Student: This site on a Uma2 family endonuclease from Chloroflexota mixes charged helical residues, exposed strand backbone and greasy side chains. How does one antibody Fv satisfy all three?

The target: MSEGLENRERDLEKKRKDYAEGGIPEYWIIDPQEQKITVLKLEGVAYAVHGEFAPGVSASSALLNGFSVDVEAVFAAAKQ

The starting Fv: VH: QVQLQQWGAGLLKPSETLSLTCAVYGVSFRGYIWYWIRQPPGKGLEWIGEIIHSGSTNYNPSLKSRVTISVDTSKNQFSLKLSSVTAADTAVYYCARNLLFLIIIGLDGLSIWGQGTMVTVSS VL: DIQMTQSPSSLSASVGDRVTITCRASQSVFFLLNWYQQKPGKAPKLLIYAASSLESGVPSRFSGSGSGTDFTLTISSLQPEDFATYYCQQGYDDSLTFGQGTKLEIK

The two are predicted to dock like this:
């Protein structure tokens, strides 16, 4: 049971590090179990959390002005 | 302005290694994801893999045992090697780059493409 | 792995027609769906990203809609240069998977 969670956390940490080393400016993580969207912004050599967005608000880009998604709609559509 | 130019040998015998290079002009290699995609004649598109500036790669599981993608940041180039080719590897091979800096688990689309290289593996 | 199925596989239409092409994912890809146009002998061209966002320089007659598993590309008034093959593509699960394509032909 905890093995799957530890593997997921290890995979996310690796991607976060790899993307930061590759200079990727913004990175979005969609988590269906937690029903949240995490937006990370590259600051220097590491990611800072721009926001964690749950149903009831819109997830916004830190870098692309005007781009956002309705979190409730995103996760409601997944139940189609 | 931004341009991808690709080259490599277009005719191979079975068991040889396919080797293609993609040169990047007009944009920094850092900050984007760089892809190899192929298309067998008359068929659809197949993702081969991707690489970022740090050298980190992600490969199509069906090809992973035979694929190597590498980067030469000093030349602003990245390459594809596909070992042990067969006739099934005959395809047009494309290099490509993602759209912008907005990465949603690899989703902002492939906006810049190389011209394509036809690779034929003789039977 | 996530499989993408396009419908129809081909269709014939006339200039001025409204055309719809659908794409279905085997599991939810949320809004992480892109559309491409490809003409013979050319590389694919990105039309729509993130389900409904129009790529720069793409005519406004193209639009995308849908989320989850069902997505639609619409051409509101078909032009002669729109005859091509269209592909959807998902990137949710770290693997890029393309639909099999929809060939749009002149009637």
């Amino acid at each position: 049971m905890s093995e799957g969670l530890e593997n997921r956390e290890r995979d996310l940490e690796k991607k976060r590090k790899d993307y930061a080393e590759g200079g990727i400016p913004e990175y979005w993580i969609i988590d269906p179990q937690e029903q949240k969207i995490t937006v990370l912004k590259l600051e220097g050599v590491a990611y800072a959390v721009h926001g964690e967005f749950a149903p009831g608000v819109s997830a916004s880009s830190a870098l692309l002005n005007g781009f956002s998604v309705d979190v409730e709609a995103v996760f409601a559509a997944a139940k189609q | 302005q931004v341009q991808l130019q690709q080259w490599g040998a277009g005719l191979l015998k079975p068991s040889e290694t396919l080797s293609l290079t993609c040169a990047v002009y007009g944009v920094s290699f850092r900050g984007y994801i760089w892809y190899w995609i192929r298309q067998p004649p008359g068929k659809g598109l197949e993702w081969i893999g991707e690489i970022i500036h740090s050298g980190s790669t992600n490969y199509n599981p069906s090809l992973k045992s035979r694929v190597t993608i590498s980067v030469d940041t000093s030349k602003n180039q990245f390459s594809l090697k596909l070992s042990s080719v067969t006739a099934a590897d005959t395809a047009v091979y494309y290099c490509a780059r993602n759209l912008l800096f907005l990465i949603i688990i690899g989703l902002d689309g492939l906006s810049i493409w190389g011209q394509g290289t036809m690779v034929t593996v003789s039977s | 792995d996530i499989q993408m199925t396009q419908s129809p596989s081909s269709l014939s239409a006339s200039v001025g027609d409204r055309v719809t092409i659908t794409c279905r994912a085997s599991q939810s890809v949320f809004f992480l769906l892109n559309w491409y146009q490809q003409k013979p002998g050319k590389a694919p061209k990105l039309l729509i990203y993130a389900a409904s966002s129009l790529e720069s320089g793409v005519p406004s007659r193209f639009s995308g809609s849908g989320s989850g598993t069902d997505f639609t590309l619409t051409i509101s008034s078909l032009q002669p240069e729109d005859f091509a093959t269209y592909y959807c593509q998902q990137g949710y699960d770290d693997s890029l998977t393309f639909g099999q394509g929809t060939k749009l032909e002149i009637k």

Tutor: The structures and binding outcomes here are computational estimates, and none has been measured. Binder residues carry HC or LC, for heavy or light chain, and unmarked residues belong to the target. Numbering is sequential along each chain.

Student: Round one changes HC G to H at position 31, S to D at 56 and F to V at 101, plus LC S to D at 53. This would impair recognition. True?

Tutor: True, predicted recognition falls sharply. Originally, HC G31 and HC F101 make backbone hydrogen bonds with G22 and E26, and HC S56 bonds to D18. Aspartate might repel D18, but the variant has no reliable pose to inspect. The start remains the incumbent, the best design so far, on which each round builds.

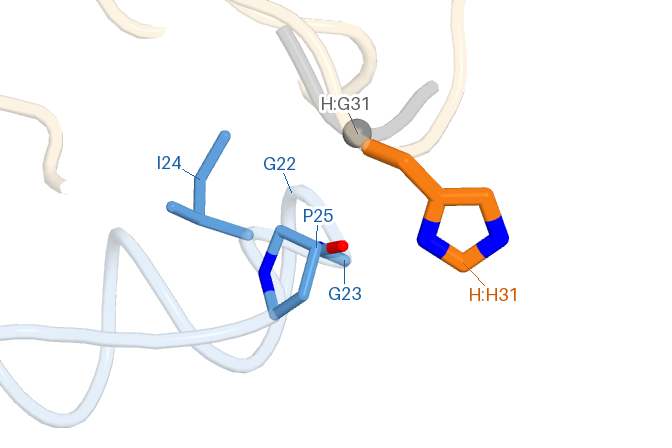
HC G to H at position 31, old residue gray and new orange, with target G22 through P25 in blue. Here and below, any dashes link polar atoms that lie close in one sampled model; the discussion ignores those that don't recur across predictions.

Student: Is HC H to A at position 53, with I to T at 104, likely to harm binding?

Tutor: No, it is predicted to help, and both mutations carry forward. HC A53 only grazes G22, where histidine packed. HC T104 trades greasy contacts with W28 and I30 for packing against Y27 and a hydrogen bond to the W28 backbone. A polar group plausibly suits this exposed strand, though neither mutation is isolated.

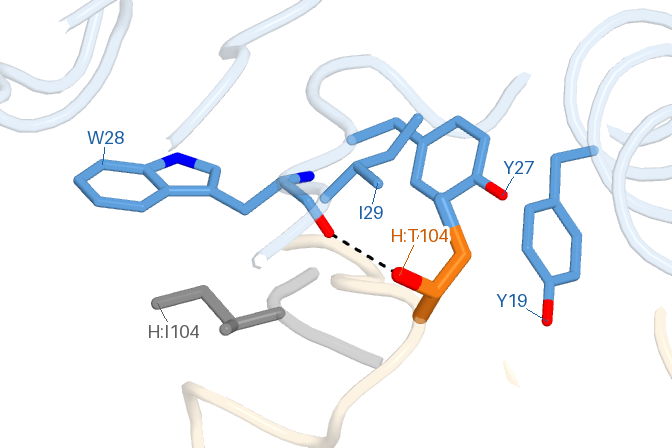
HC I to T at position 104 near Y27 and W28, with the old binder overlaid on the new pose.

Student: Would HC F to Y at position 101, with LC L to V at 32 and S to D at 53, bind better or worse than the incumbent?

Tutor: Neither; predicted binding is about the same, so the incumbent stays. HC Y101 keeps P25 but leaves E26 and L64. The shorter LC V32 withdraws from I30, while LC D53 settles against F67. New packing elsewhere, including LC Y92 on I30, may offset the losses.

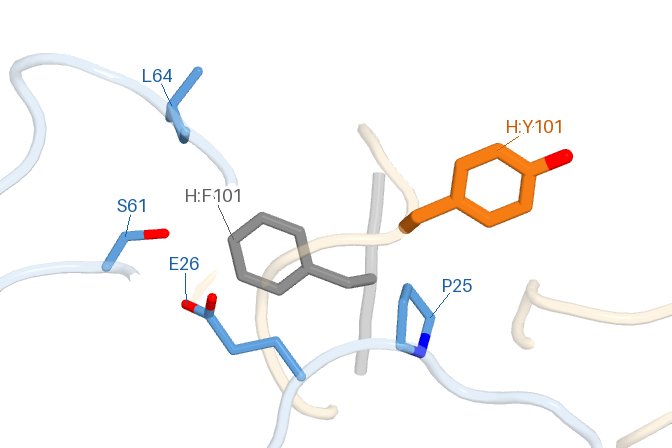
HC F to Y at position 101, with P25, E26 and L64.

Student: HC R to S at position 30, A to P at 53 and L to K at 102, with LC F to Y at 30, would impair recognition. True?

Tutor: True, modelled recognition weakens. HC S30 and HC P53 both engage G22, and LC Y30 keeps the phenylalanine's partners. However, HC K102 loses leucine's contact with Y19, and HC T104 loses its bond to W28. A charge may fit poorly in this greasy stretch.

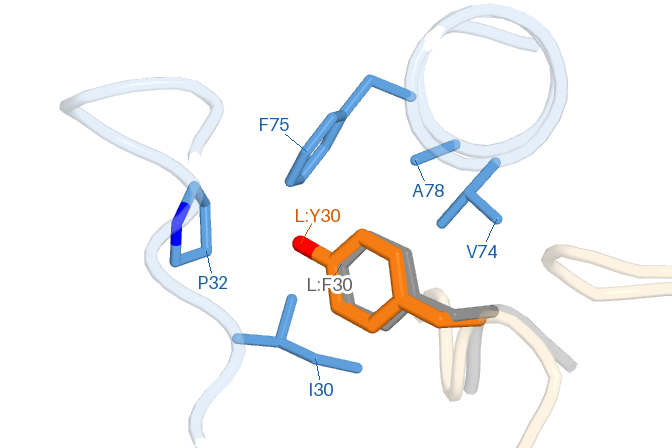
LC F to Y at position 30, with I30, P32, V74 and F75.

Student: Is changing HC R to L at position 30, G to Y at 31, A to Y at 53 and S to N at 54 likely to be harmful?

Tutor: Yes, the predicted harm is large. The replaced residues all sit against E21, G22 or G23. Added aromatic rings could crowd that turn, but without a dependable pose this is conjecture.

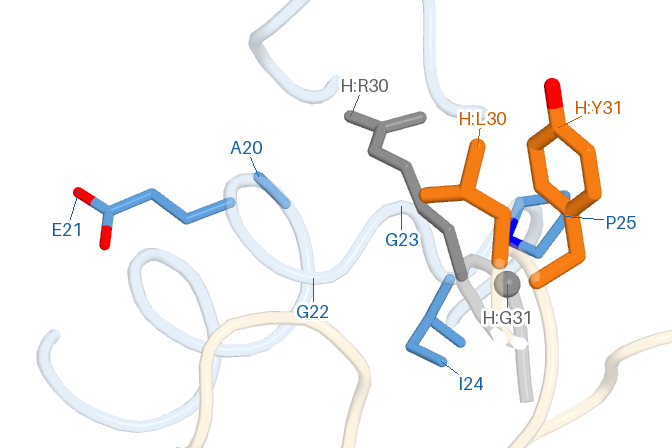
HC G to Y at position 31 and R to L at 30, with E21, G22 and G23.

Student: Would HC L to G at position 107 and D to G at 108, with LC S to N at 53, bind better or worse?

Tutor: Better, by prediction, and all three join the incumbent. HC G107 gives up packing against W28 and F67, while LC N53 meets F67 more fully than serine did. HC position 108 has no stable contact either way. The glycines may let the loop settle more comfortably.

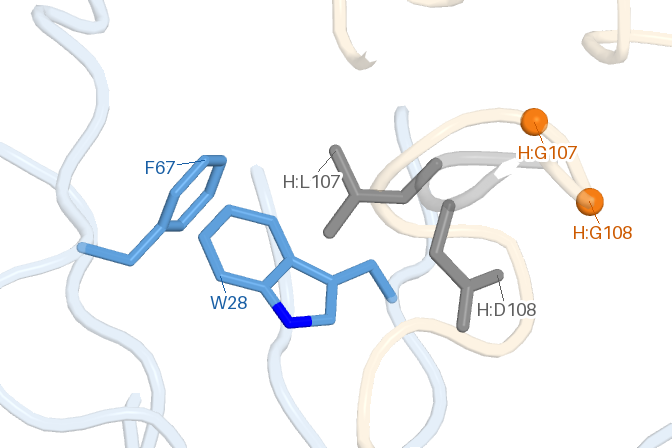
HC L to G at position 107 and D to G at 108, with W28 and F67.

Student: HC I to V at position 103 and T to A at 104, with LC N to F at 53, would impair recognition. True?

Tutor: Not true; computed recognition holds steady, and the incumbent stays. HC V103 loses packing against Y19 and I24, while LC F53 keeps F67. HC A104 bonds through its backbone to E26 in place of threonine's bond to W28, suggesting that the hydroxyl is dispensable.

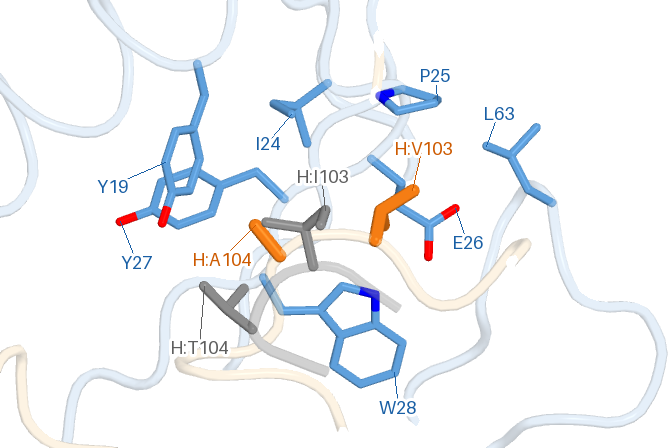
HC T to A at position 104 and I to V at 103, with Y19, I24, E26 and W28.

Student: Are HC G to I at position 31, F to R at 101, L to F at 102 and T to I at 104 likely to hurt?

Tutor: Yes, predicted binding is far worse. HC I31 adds contact with G23 and HC F102 with F67, but HC R101 only brushes L64, a poor partner for a charge. HC I104 packs against W28 without threonine's hydrogen bond. The added greasy contacts apparently cannot compensate.

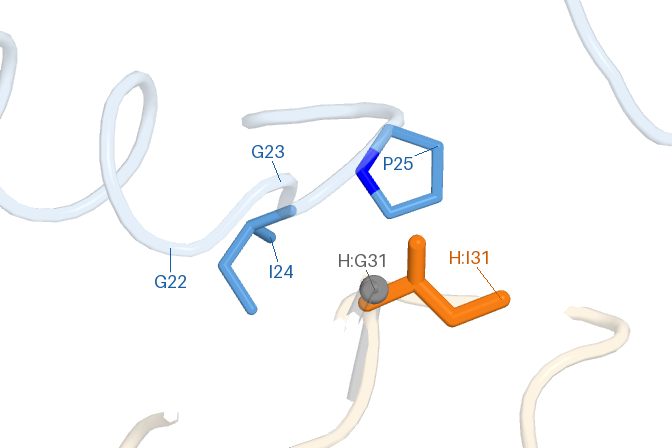
HC G to I at position 31, with G22 through P25.

Student: Would HC I to H at position 52 and T to V at 104, with LC L to G at 32 and D to Y at 94, bind better or worse?

Tutor: Far worse, in the prediction. HC H52 adds Y19 to its D18 contact, but LC G32 loses I30, and LC Y94 forfeits a salt bridge with K15. HC V104, shaped like threonine but nonpolar, loses the W28 bond. Any of these losses could contribute.

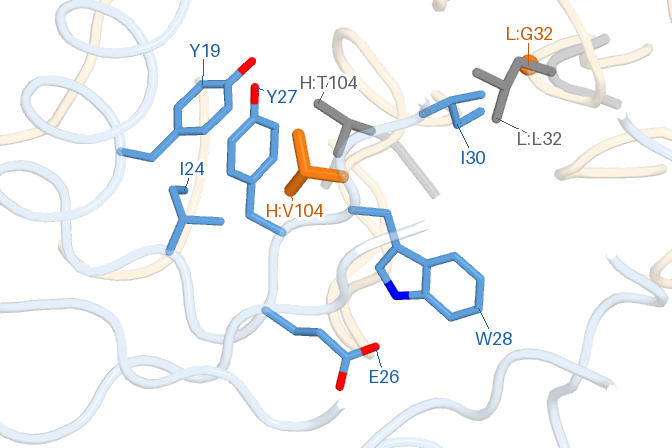
HC T to V at position 104 and LC L to G at 32, with Y27, W28 and I30.

Student: HC G to R at position 31, I to W at 33 and I to T at 103, with LC Y to I at 49, would impair recognition. True?

Tutor: True, recognition is expected to weaken. HC R31 reaches P25 and HC W33 adds I24. But HC T103 loses Y19 and I24, which probably prefer a hydrophobic partner. The framework residue LC I49 loses F67, and HC R30 slips off G22 and G23.

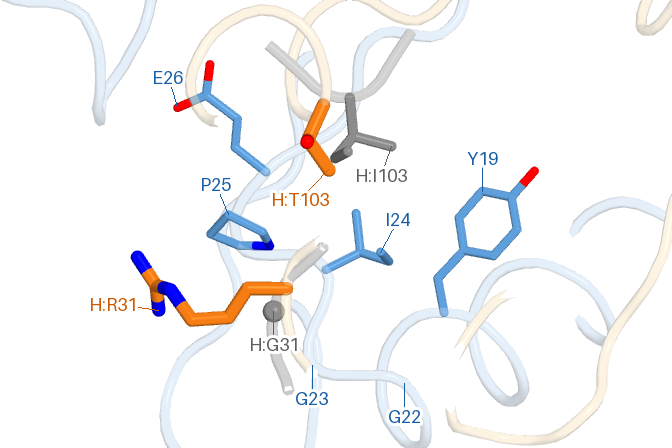
HC G to R at position 31 and I to T at 103, with Y19, G22, I24 and P25.

Student: Is changing HC N to S at position 98, L to G at 100, G to A at 109 and S to D at 111 likely to be harmful?

Tutor: No, it is predicted to be beneficial, and all four carry forward. None of the old residues holds a stable target contact, and afterward only HC G100 skims P25 and L63. These contacts do not explain the gain; an altered shape of the third HC loop might.

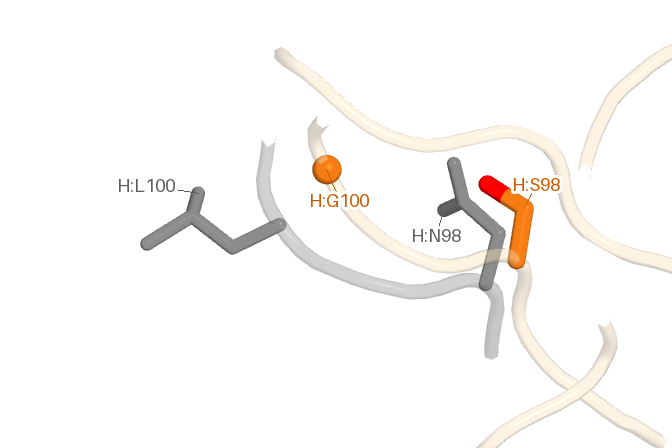
HC L to G at position 100 and N to S at 98, with no target residue close enough to draw.

Student: Would HC I to L at position 33 and T to I at 104, with LC Y to F at 92, bind better or worse?

Tutor: Far worse, as modelled. HC L33 loosens from Y19. The incumbent's HC T104 now has a backbone hydrogen bond to Y19, which isoleucine exchanges for W28 packing. LC F92, lacking a hydroxyl, loses the bond to R8. K15 also switches its salt bridge from HC E50 to LC D94. Lost polar pairing is a plausible cause.

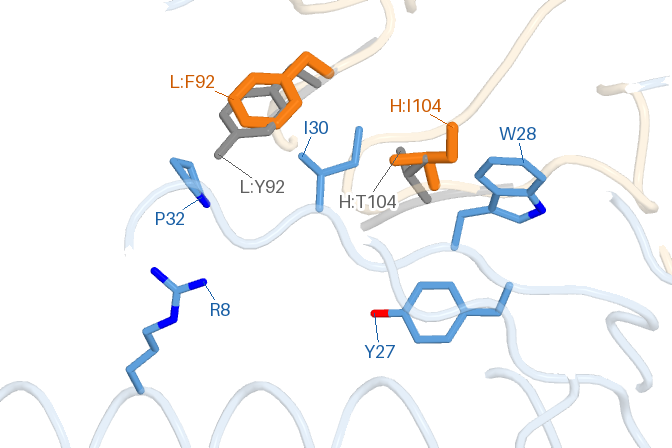
HC T to I at position 104 and LC Y to F at 92, with R8, W28 and I30.

Student: HC G to S at position 31, L to F at 102 and T to I at 104 would impair recognition. True?

Tutor: True, and the predicted loss is large. HC S31 adds a bond to the G23 backbone, but HC F102 moves from W28 and F67 to E26 and L64. HC I104 again loses the Y19 bond. I suspect a branched, wholly nonpolar side chain fits poorly there, although it never changes alone.

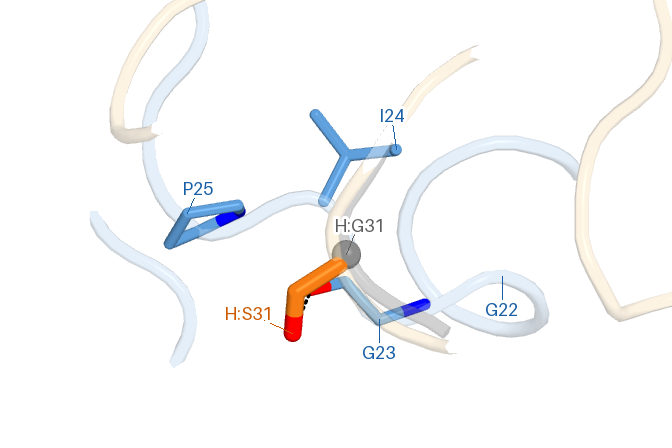
HC G to S at position 31, with G22 through P25.

Student: Is HC G to R at position 107, with LC N to S at 53, likely to harm binding?

Tutor: Yes, severely, by prediction. Where glycine merely grazed Y19, HC R107 brings a positive charge near K15, probably repelling it. HC E50 loses its bridge to K15, HC I105 leaves D11 and L12, and LC S53 scarcely reaches F67.

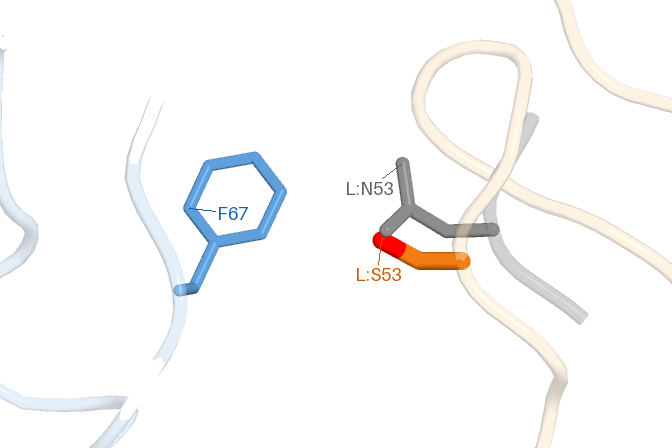
LC N to S at position 53, with F67.

Student: Would HC Y to G at position 32 and I to V at 105, with LC N to Y at 53, bind better or worse?

Tutor: Worse, in the prediction. HC position 32 skims I24 either way, and LC Y53 keeps F67 while bonding to the S68 backbone. But HC V105 loses isoleucine's packing against D11, L12 and K15, and HC T104 loses its Y19 bond. Valine may be too short to rest on that helix.

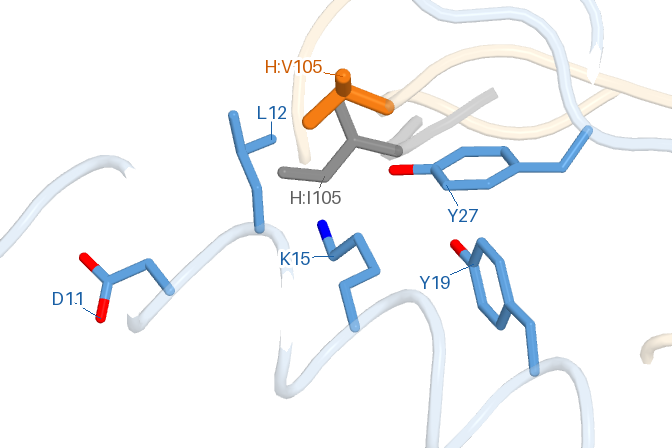
HC I to V at position 105, with D11, L12 and K15.

Student: HC S to N at position 54, with LC F to G at 30, would impair recognition. True?

Tutor: True, computed recognition declines. HC N54 adds a hydrogen bond to its neighbor E21, but LC G30 vacates the hydrophobic patch of I30, P32, V74 and F75. Losing the ring probably costs more than the bond returns.

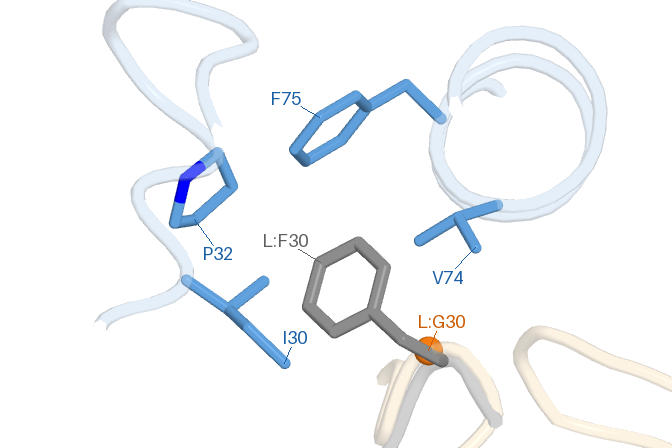
LC F to G at position 30, with I30, P32, V74 and F75.

Student: Are HC Y to N at position 32, F to L at 101 and L to G at 110 likely to hurt?

Tutor: Yes, binding is expected to weaken. HC N32 still just brushes I24, and HC position 110 still lacks a stable contact. HC L101 shifts from L64 to P25 and L63, while HC L102 loses W28 and HC I103 loses Y19. Other contacts form, so the loop may be settling into a poorer arrangement.

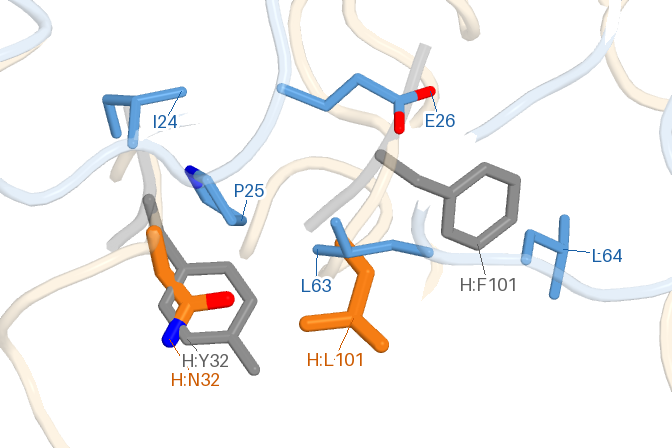
HC F to L at position 101 and Y to N at 32, with I24, P25, L63 and L64.

Student: Would HC S to L at position 56, G to Y at 100 and L to V at 102 bind better or worse?

Tutor: Far worse, as computed. HC L56 packs against D18 and Y19 but cannot supply serine's hydrogen bond to D18. HC Y100 reaches L64, while HC V102 abandons W28 and F67 for I24. HC I33 and HC I103 both lose Y19, suggesting a wider disturbance.

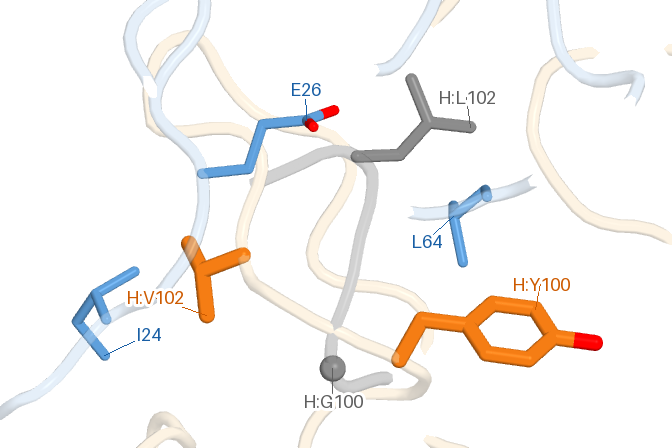
HC L to V at position 102 and G to Y at 100 near I24, E26 and L64, with the old binder overlaid on the new pose.

Student: Which design is best overall?

Tutor: The incumbent from round eleven, which also carries the mutations of rounds two and six. It has a confidently modelled interface and is predicted to bind far better than the start.

Its sequence: VH: QVQLQQWGAGLLKPSETLSLTCAVYGVSFRGYIWYWIRQPPGKGLEWIGEIIASGSTNYNPSLKSRVTISVDTSKNQFSLKLSSVTAADTAVYYCARSLGFLITIGGGALDIWGQGTMVTVSS VL: DIQMTQSPSSLSASVGDRVTITCRASQSVFFLLNWYQQKPGKAPKLLIYAASNLESGVPSRFSGSGSGTDFTLTISSLQPEDFATYYCQQGYDDSLTFGQGTKLEIK

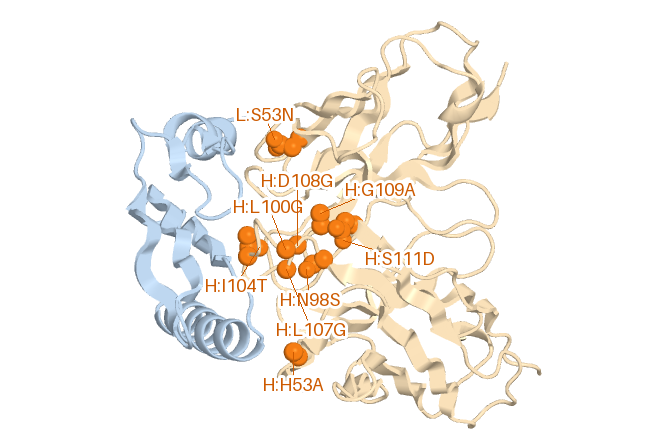
The whole final complex, target pale blue and binder pale orange, with side chains that differ from the start as orange spheres.

Student: So what does this target want from a binder?

Tutor: Because the mutations come in groups, single-position preferences are inferences. The predictions favor hydrophobic side chains along the third HC loop: HC F101 on L64, HC L102 on W28 and F67, HC I103 on Y19 and I24, and HC I105 on the helix around L12. HC I103 also pairs its backbone with W28. Among these, they favor threonine at HC position 104, with alanine apparently tolerated, and glycine at HC positions 100 and 107. Aromatic LC F30 and LC F31 cover the patch around I30 and V74, and LC N53 rests on F67.

Around that core, they favor matched polar partners: HC S56 with D18, HC E50 with K15, LC Y92 with R8, and the HC G31 backbone with G22. They argue against replacing HC G31, putting isoleucine or valine at HC position 104, removing the LC F30 ring, or adding positive charge at HC positions 101, 102 or 107.